Designing a minibinder against a HigA family antidote protein

The binder covered a largely nonpolar surface of the HigA family addiction module antidote protein from a Chloroflexota bacterium, formed by helices, nearby loops and the amino-terminal tail, with several charged residues alongside. The binder, an 88-residue miniprotein, met it mainly with beta strands. Every complex here was modeled, and every outcome is a prediction rather than a measurement.

Target sequence: MPMKSPPHPGDTVLVLCFEPFDLSITDAATHLKVDETYLAALCEGQDRITADLAVRLEQAFGGTAESWLRLQTAHDLELARSSTCDVERFEPAA

Starting binder: MYKYRVFFMLDKNVNVYEVLGELRGILAPTVISDEDLSFWFNDLFIFFSVTSDLDLESFIEFMKDAFKQSDFLKKVPIRIRIRKEKKR

Structure prediction before any mutation:
């Protein structure tokens, strides 16, 4: 049960998957077979974990793709909820 | 005073709630403010931020020692990383 927002998902990938093995972004992109520019942006907090990346992370580093995507979803929701929402509850005509 | 972000990656069969219980016991003596201790978790991850008087090397050694002394944590395959958060 979440108690507070998680770190950026890309920071989690960097810290838990690349840093422990001294993988550069280039080496990681080569191993994961993903675009290096995308992966660099992700690790800088400027992009998101896609389903495709989540499956690759599961295969390469463990966990489940679902857990990686839940991390991304939690971050996305926290960001969205920190903004003002002035949408009213839909009420059908009486 | 230092702010740390701690990242845990759990094995699939690890009981996250038992890990959280151990962590709360470990972290209580070092936490300057209970409101600064925050957890986010699911079946794979635990993240927390903590404000502490311990510098990075001392905090890492504290955590390592606490893990060695816990009958539960010492035998669980957990990937752990600690980062000092910068103010700027």

Substitutions always refer to the binder. Each mutant was made from, and compared with, the best design so far.

The first mutant was D43Q/F47M. Loop residue Asp43 had hydrogen-bonded to target Ser67 and formed a salt bridge with Arg70, while Phe47, on strand 3, lay against target Pro6, Pro7, Thr12 and Leu71. Predicted affinity was lower. The model could not place the binder reliably, and losing either the charge or the ring might have been responsible.

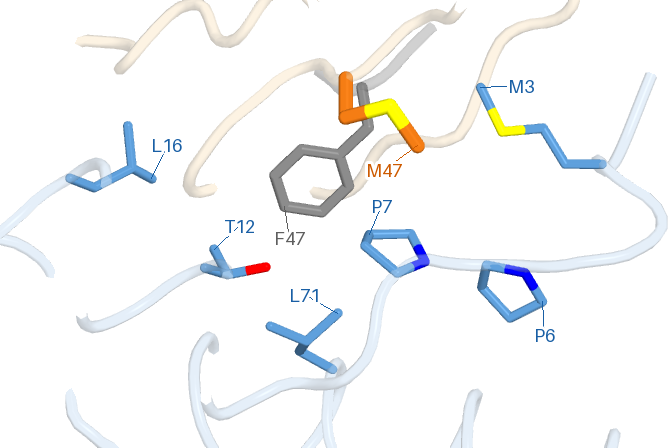
F47M near target Pro6, Pro7, Thr12 and Leu71, with the old side chain gray, the new one orange and target residues blue. Only one of the repeated predictions is pictured each time, with dashes for its possible hydrogen bonds; the text counts only contacts that most of the models share.

In F41L/F45S, Phe41 had made no lasting contact, whereas Phe45, on strand 3, had touched target Thr12, Leu16, Trp68 and Leu71. The mutant was inferior by the score, and its binding mode was uncertain. A small polar serine would probably leave that nonpolar patch uncovered.

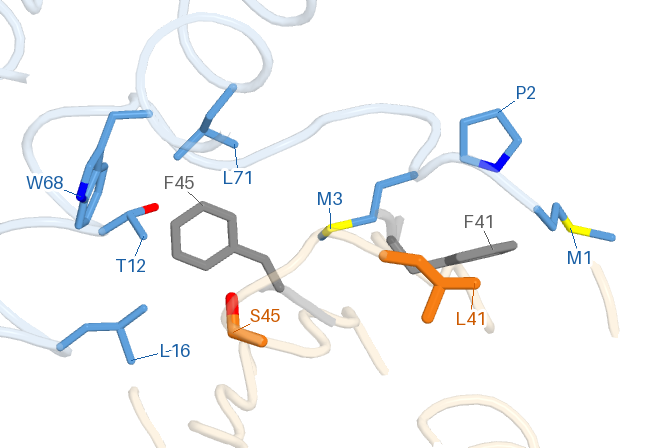
F45S and F41L with target Met3, Thr12, Leu16, Trp68 and Leu71.

F7Y/R79S altered strands 1 and 4. Phe7 had rested on target Pro7, Asp11, Thr12, Val15 and Leu16, and Arg79 had hydrogen-bonded to the target backbone at Leu16 and Phe61. Predicted affinity was about the same, so the starting design stayed. Tyr7 gained a hydrogen bond to Asp11, while Ser79 only grazed Leu16. A gain and a loss may have canceled.

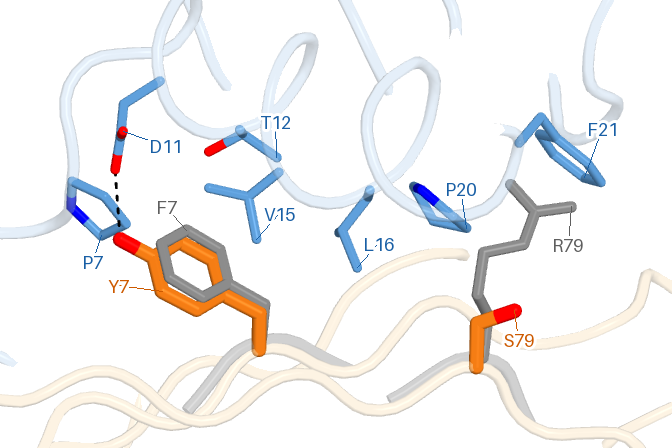
F7Y and R79S beside target Pro7, Asp11, Val15 and Leu16.

R24S/L44M replaced Arg24, a helix residue without steady target contact, and Leu44, a loop residue against target Gly63 and Ser67. By the score it was level, and it was not kept. Met44 held both contacts and reached Trp68, suggesting that another flexible nonpolar chain fitted there.

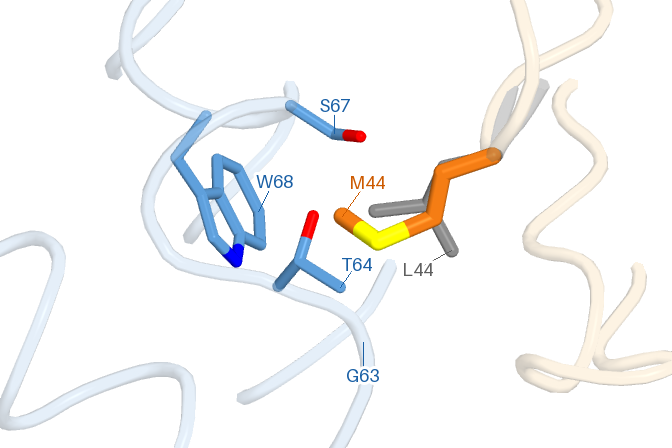
L44M beside target Gly63, Ser67 and Trp68.

Next came F39Y/R83K. Phe39, on strand 2, had brushed target Met3, and Arg83, on strand 4, had touched target Val15 and paired with Asp11. Predicted affinity was higher, and this became the best design so far. Tyr39 formed backbone-to-backbone hydrogen bonds with target Met1 and Met3, while Lys83 made its salt bridge to Glu19 instead. Securing the target's tail along the strand may have helped, though neither substitution was tested alone.

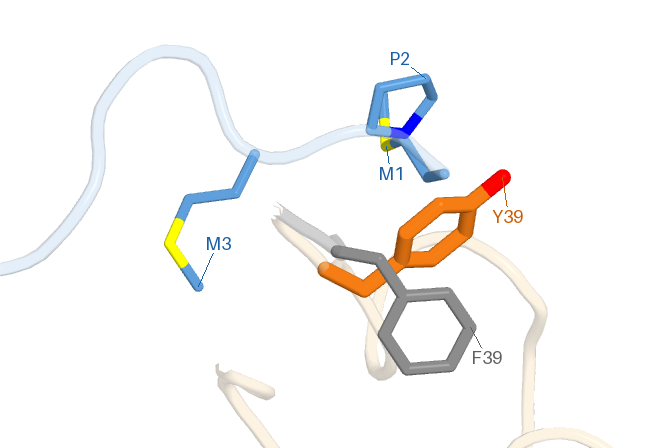
F39Y alongside target Met1, Pro2 and Met3.

Y39R/R81L changed that tyrosine, which lay along the target's tail, and Arg81, which touched target Val15 and Pro20 and formed a salt bridge with Glu19. This mutant was far inferior by the score. No dependable complex emerged. Leucine cannot pair with a carboxylate, but the tail contacts may also have suffered.

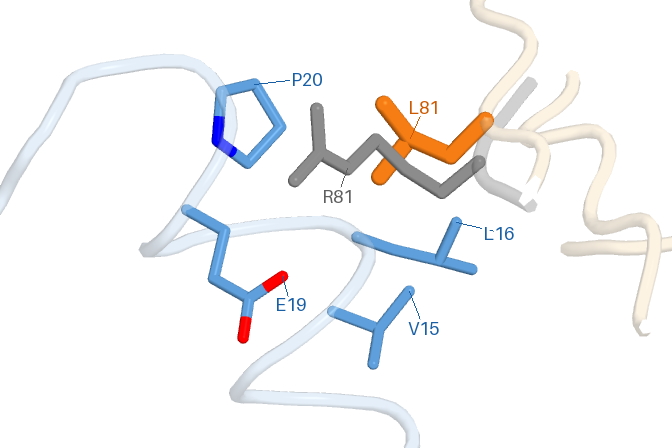
R81L near target Val15, Leu16, Glu19 and Pro20.

In M9L/F47W, Met9 of strand 1 had contacted target Leu16 and Gly62, and Phe47 had covered target Pro6, Pro7, Thr12 and Leu71. Predicted affinity was much lower, with no trustworthy placement of the binder. Both replacements were nonpolar, so the bulkier ring or the branched leucine may have been the wrong shape.

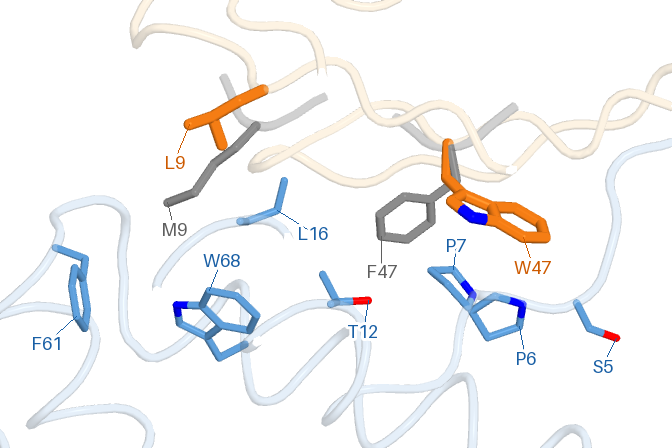
F47W and M9L with target Pro6, Pro7, Thr12, Leu16 and Trp68.

E35D/F47H shortened loop residue Glu35, which skimmed target Met1, and put histidine in Phe47's place among the prolines, Thr12 and Leu71. It proved inferior by the score. Asp35 still skimmed Met1, while His47 touched only target Met3 and Pro7. The smaller, more polar ring probably filled the site less well.

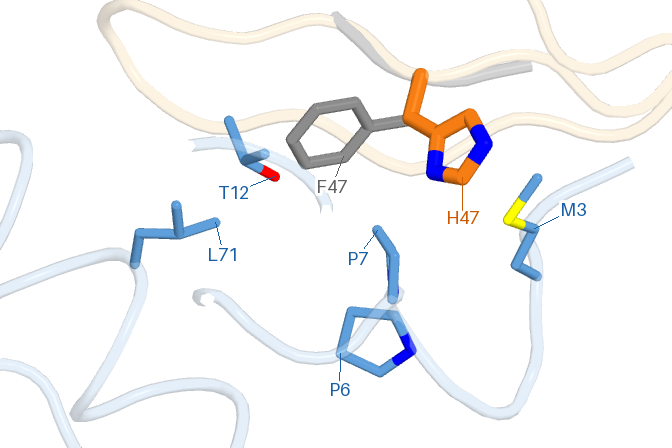
F47H among target Met3, Pro6, Pro7, Thr12 and Leu71.

M9E/F47L returned to Met9, beside target Leu16 and Gly62, and to Phe47, over target Thr12 and Leu71. Predicted affinity was far lower, and the modeled arrangement was unreliable. A charge against nonpolar surface and the loss of a flat ring were both plausible causes.

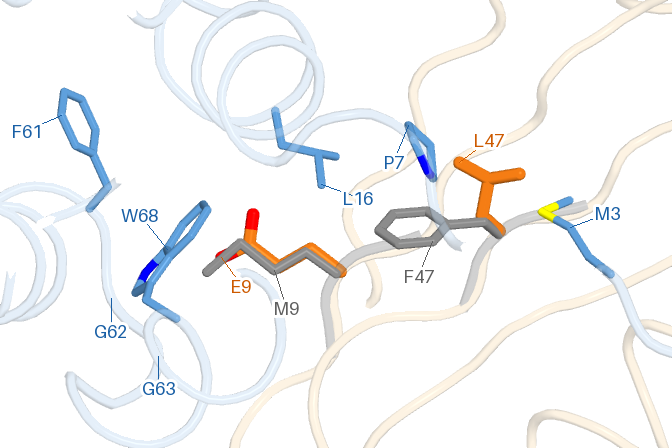
F47L and M9E laid onto the earlier design's pose, near target Pro7, Leu16, Gly62 and Trp68.

F7Y/N42V changed Phe7, then against target Pro7, Thr12, Val15 and Leu16, and Asn42 of strand 2, which lightly touched target Ser67, Arg70 and Leu71. The mutant was far superior by the score and became the best design so far, retaining Tyr39 and Lys83. Tyr7 again hydrogen-bonded to Asp11, this time with Arg79 present. Val42 settled against Arg70 and Leu71, and binder Asp43 and Phe45 gained packing on that helix. Valine suits strands and nonpolar neighbors, so both substitutions may have contributed.

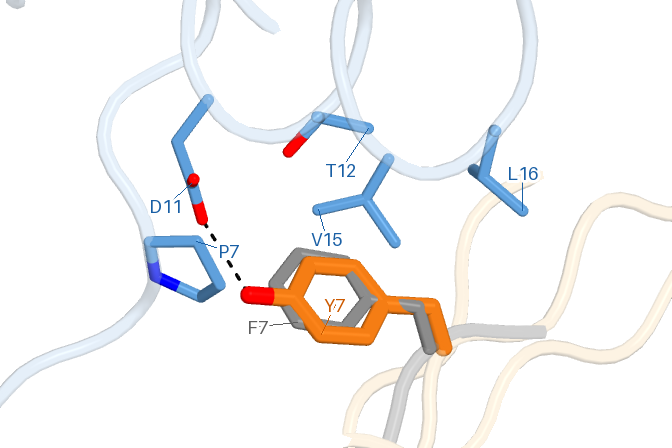
F7Y beside target Pro7, Asp11, Thr12, Val15 and Leu16.

In L37I/L44D, Leu37 of strand 2 had grazed target Met1, and Leu44 had sat on target Gly63 and Ser67. Predicted affinity came out much lower. Ile37 made no steady contact, Asp44 scarcely reached Ser67, and binder Lys12 left target Thr64. A short charged chain probably could not replace the leucine's packing.

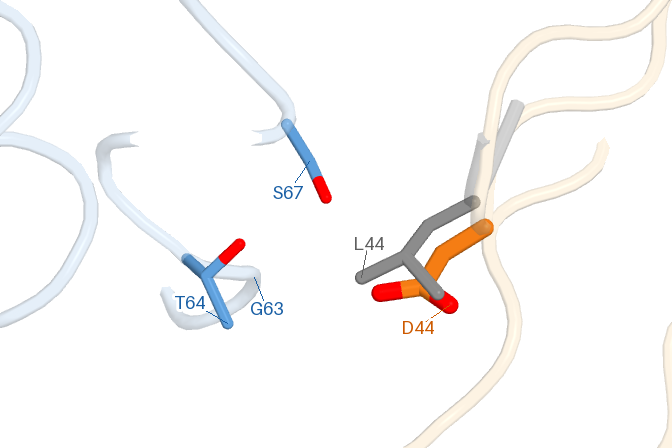
L44D near target Gly63, Thr64 and Ser67.

L44Y/F48M exchanged the same leucine on Gly63 and Ser67, along with Phe48, which brushed target Met3. The result was inferior by the score. Met48 still brushed Met3, but Tyr44 hardly touched Ser67, and the contact with target Thr64 again disappeared. A rigid ring seemed to fit less well than leucine or methionine.

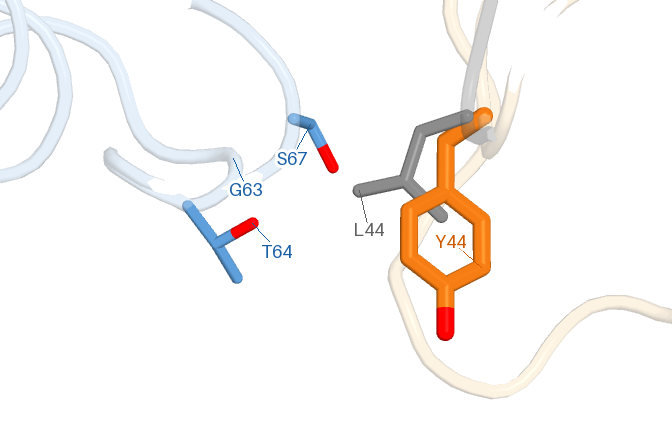
L44Y near target Gly63, Thr64 and Ser67.

R79F/R81L replaced both Arg79, hydrogen-bonded to the target backbone at Leu16 and Phe61, and Arg81, which spanned target Val15, Leu16 and Pro20 and paired with Glu19. Predicted affinity was far lower. Phe79 made only glancing contacts, and Leu81 kept just Val15 and Pro20. Losing the hydrogen bonds and salt bridge together likely explained the result.

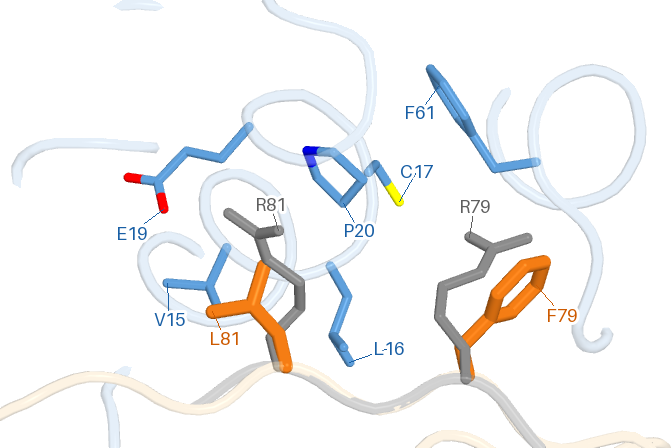
R81L and R79F with target Val15, Leu16, Glu19, Pro20 and Phe61.

S49D/K87L involved Ser49 of strand 3, in faint contact with target Met3, and loop residue Lys87, which had no steady partner. Predicted affinity was essentially unchanged, and neither substitution was carried forward. Asp49 leaned on Met3 and Leu87 found no partner, so both positions appeared peripheral.

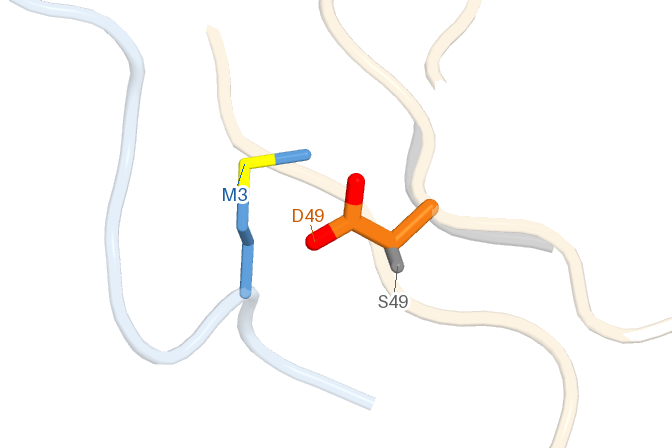
S49D beside target Met3.

In R5I/L37Q, Arg5 of strand 1 had touched target Pro7 and hydrogen-bonded to the backbone of Ser5, while Leu37 grazed target Met1. The mutant was comparable by the score and was set aside. Ile5 and binder Ser49 now lay against target Met3, perhaps offsetting the lost hydrogen bond, and Gln37 still grazed Met1.

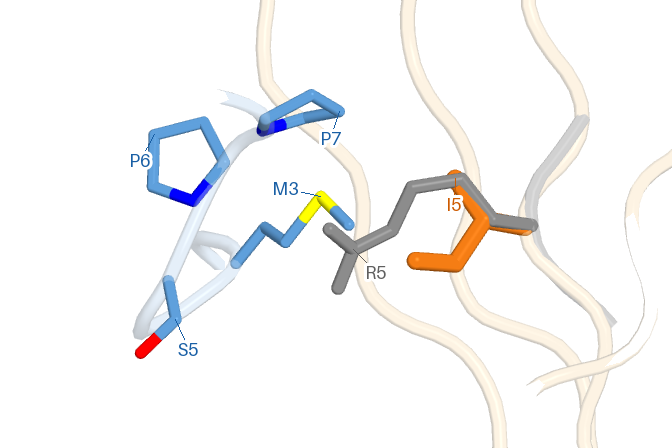
R5I near target Met3, Ser5, Pro6 and Pro7.

D34Y/F45L changed loop residue Asp34, against target Met1, and Phe45, which bridged target Thr12, Leu16, Ser67, Trp68 and Leu71. Predicted affinity was lower. Tyr34 only skimmed Met1, and Leu45 lost Thr12 and Leu16. Like serine earlier, leucine was probably too small to span the patch.

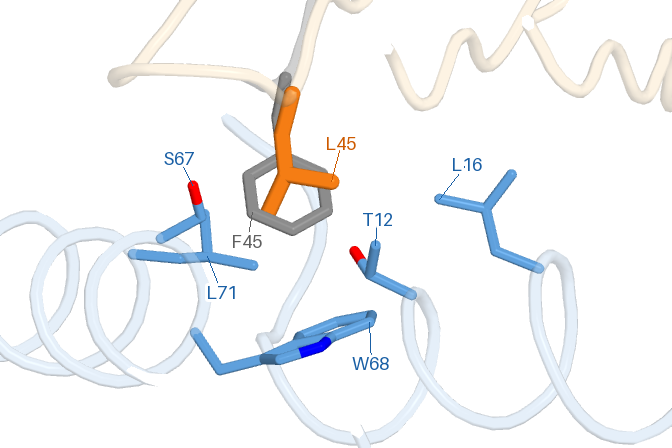
F45L among target Thr12, Leu16, Ser67, Trp68 and Leu71.

R5Q/K83L replaced Arg5, at target Ser5 and Pro7, and Lys83, which lay on target Val15 and paired with Glu19. It was far inferior by the score. Gln5 kept only Pro7, Leu83 made no steady contact, and binder Arg79 lost its hydrogen bond to target Leu16. Since the mutant with Ile5 had held level, losing the lysine was the likelier cause.

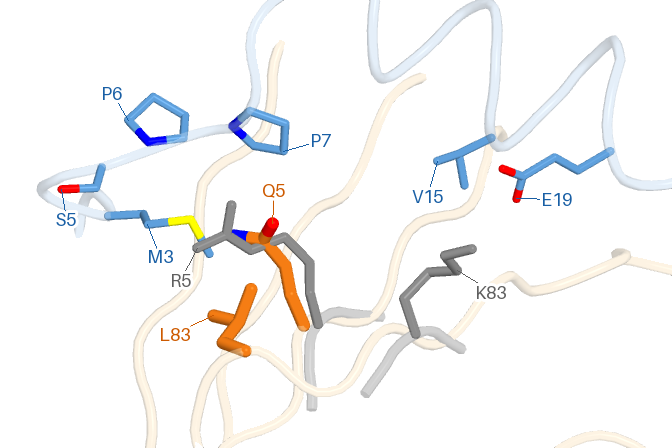
R5Q and K83L with target Ser5, Pro7, Val15 and Glu19.

The best design overall carried F7Y/F39Y/N42V/R83K. Its predicted affinity was much higher than that of the starting binder, and its interface was modeled with confidence.

Final binder: MYKYRVYFMLDKNVNVYEVLGELRGILAPTVISDEDLSYWFVDLFIFFSVTSDLDLESFIEFMKDAFKQSDFLKKVPIRIRIKKEKKR

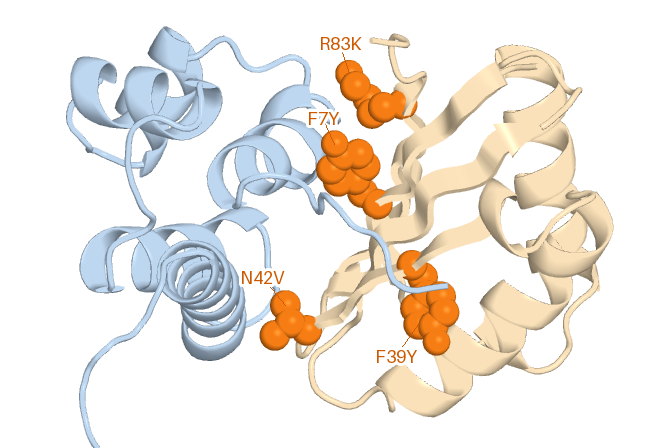
The final complex, with the target pale blue, the binder pale orange and side chains that differ from the start as orange spheres.

For this target, the predictions favored a nonpolar center with polar partners at its rim, although paired substitutions left individual contributions uncertain. Binder Phe45 and Phe47 covered the patch around target Thr12 and Leu71, flanked by Met9 and Trp40, the latter never varied. The favored design had tyrosine at 7 to reach target Asp11, tyrosine at 39 along the target's tail, and valine at 42 against target Arg70 and Leu71, with Asp43 paired to Arg70. Position 44 suited leucine or methionine. On strand 4, the predictions favored Arg79 toward the target backbone and positive side chains at 81 and 83 toward target Glu19. They argued against replacing either central phenylalanine, putting aspartate or tyrosine at 44, and trading the basic residues of strand 4 for nonpolar ones.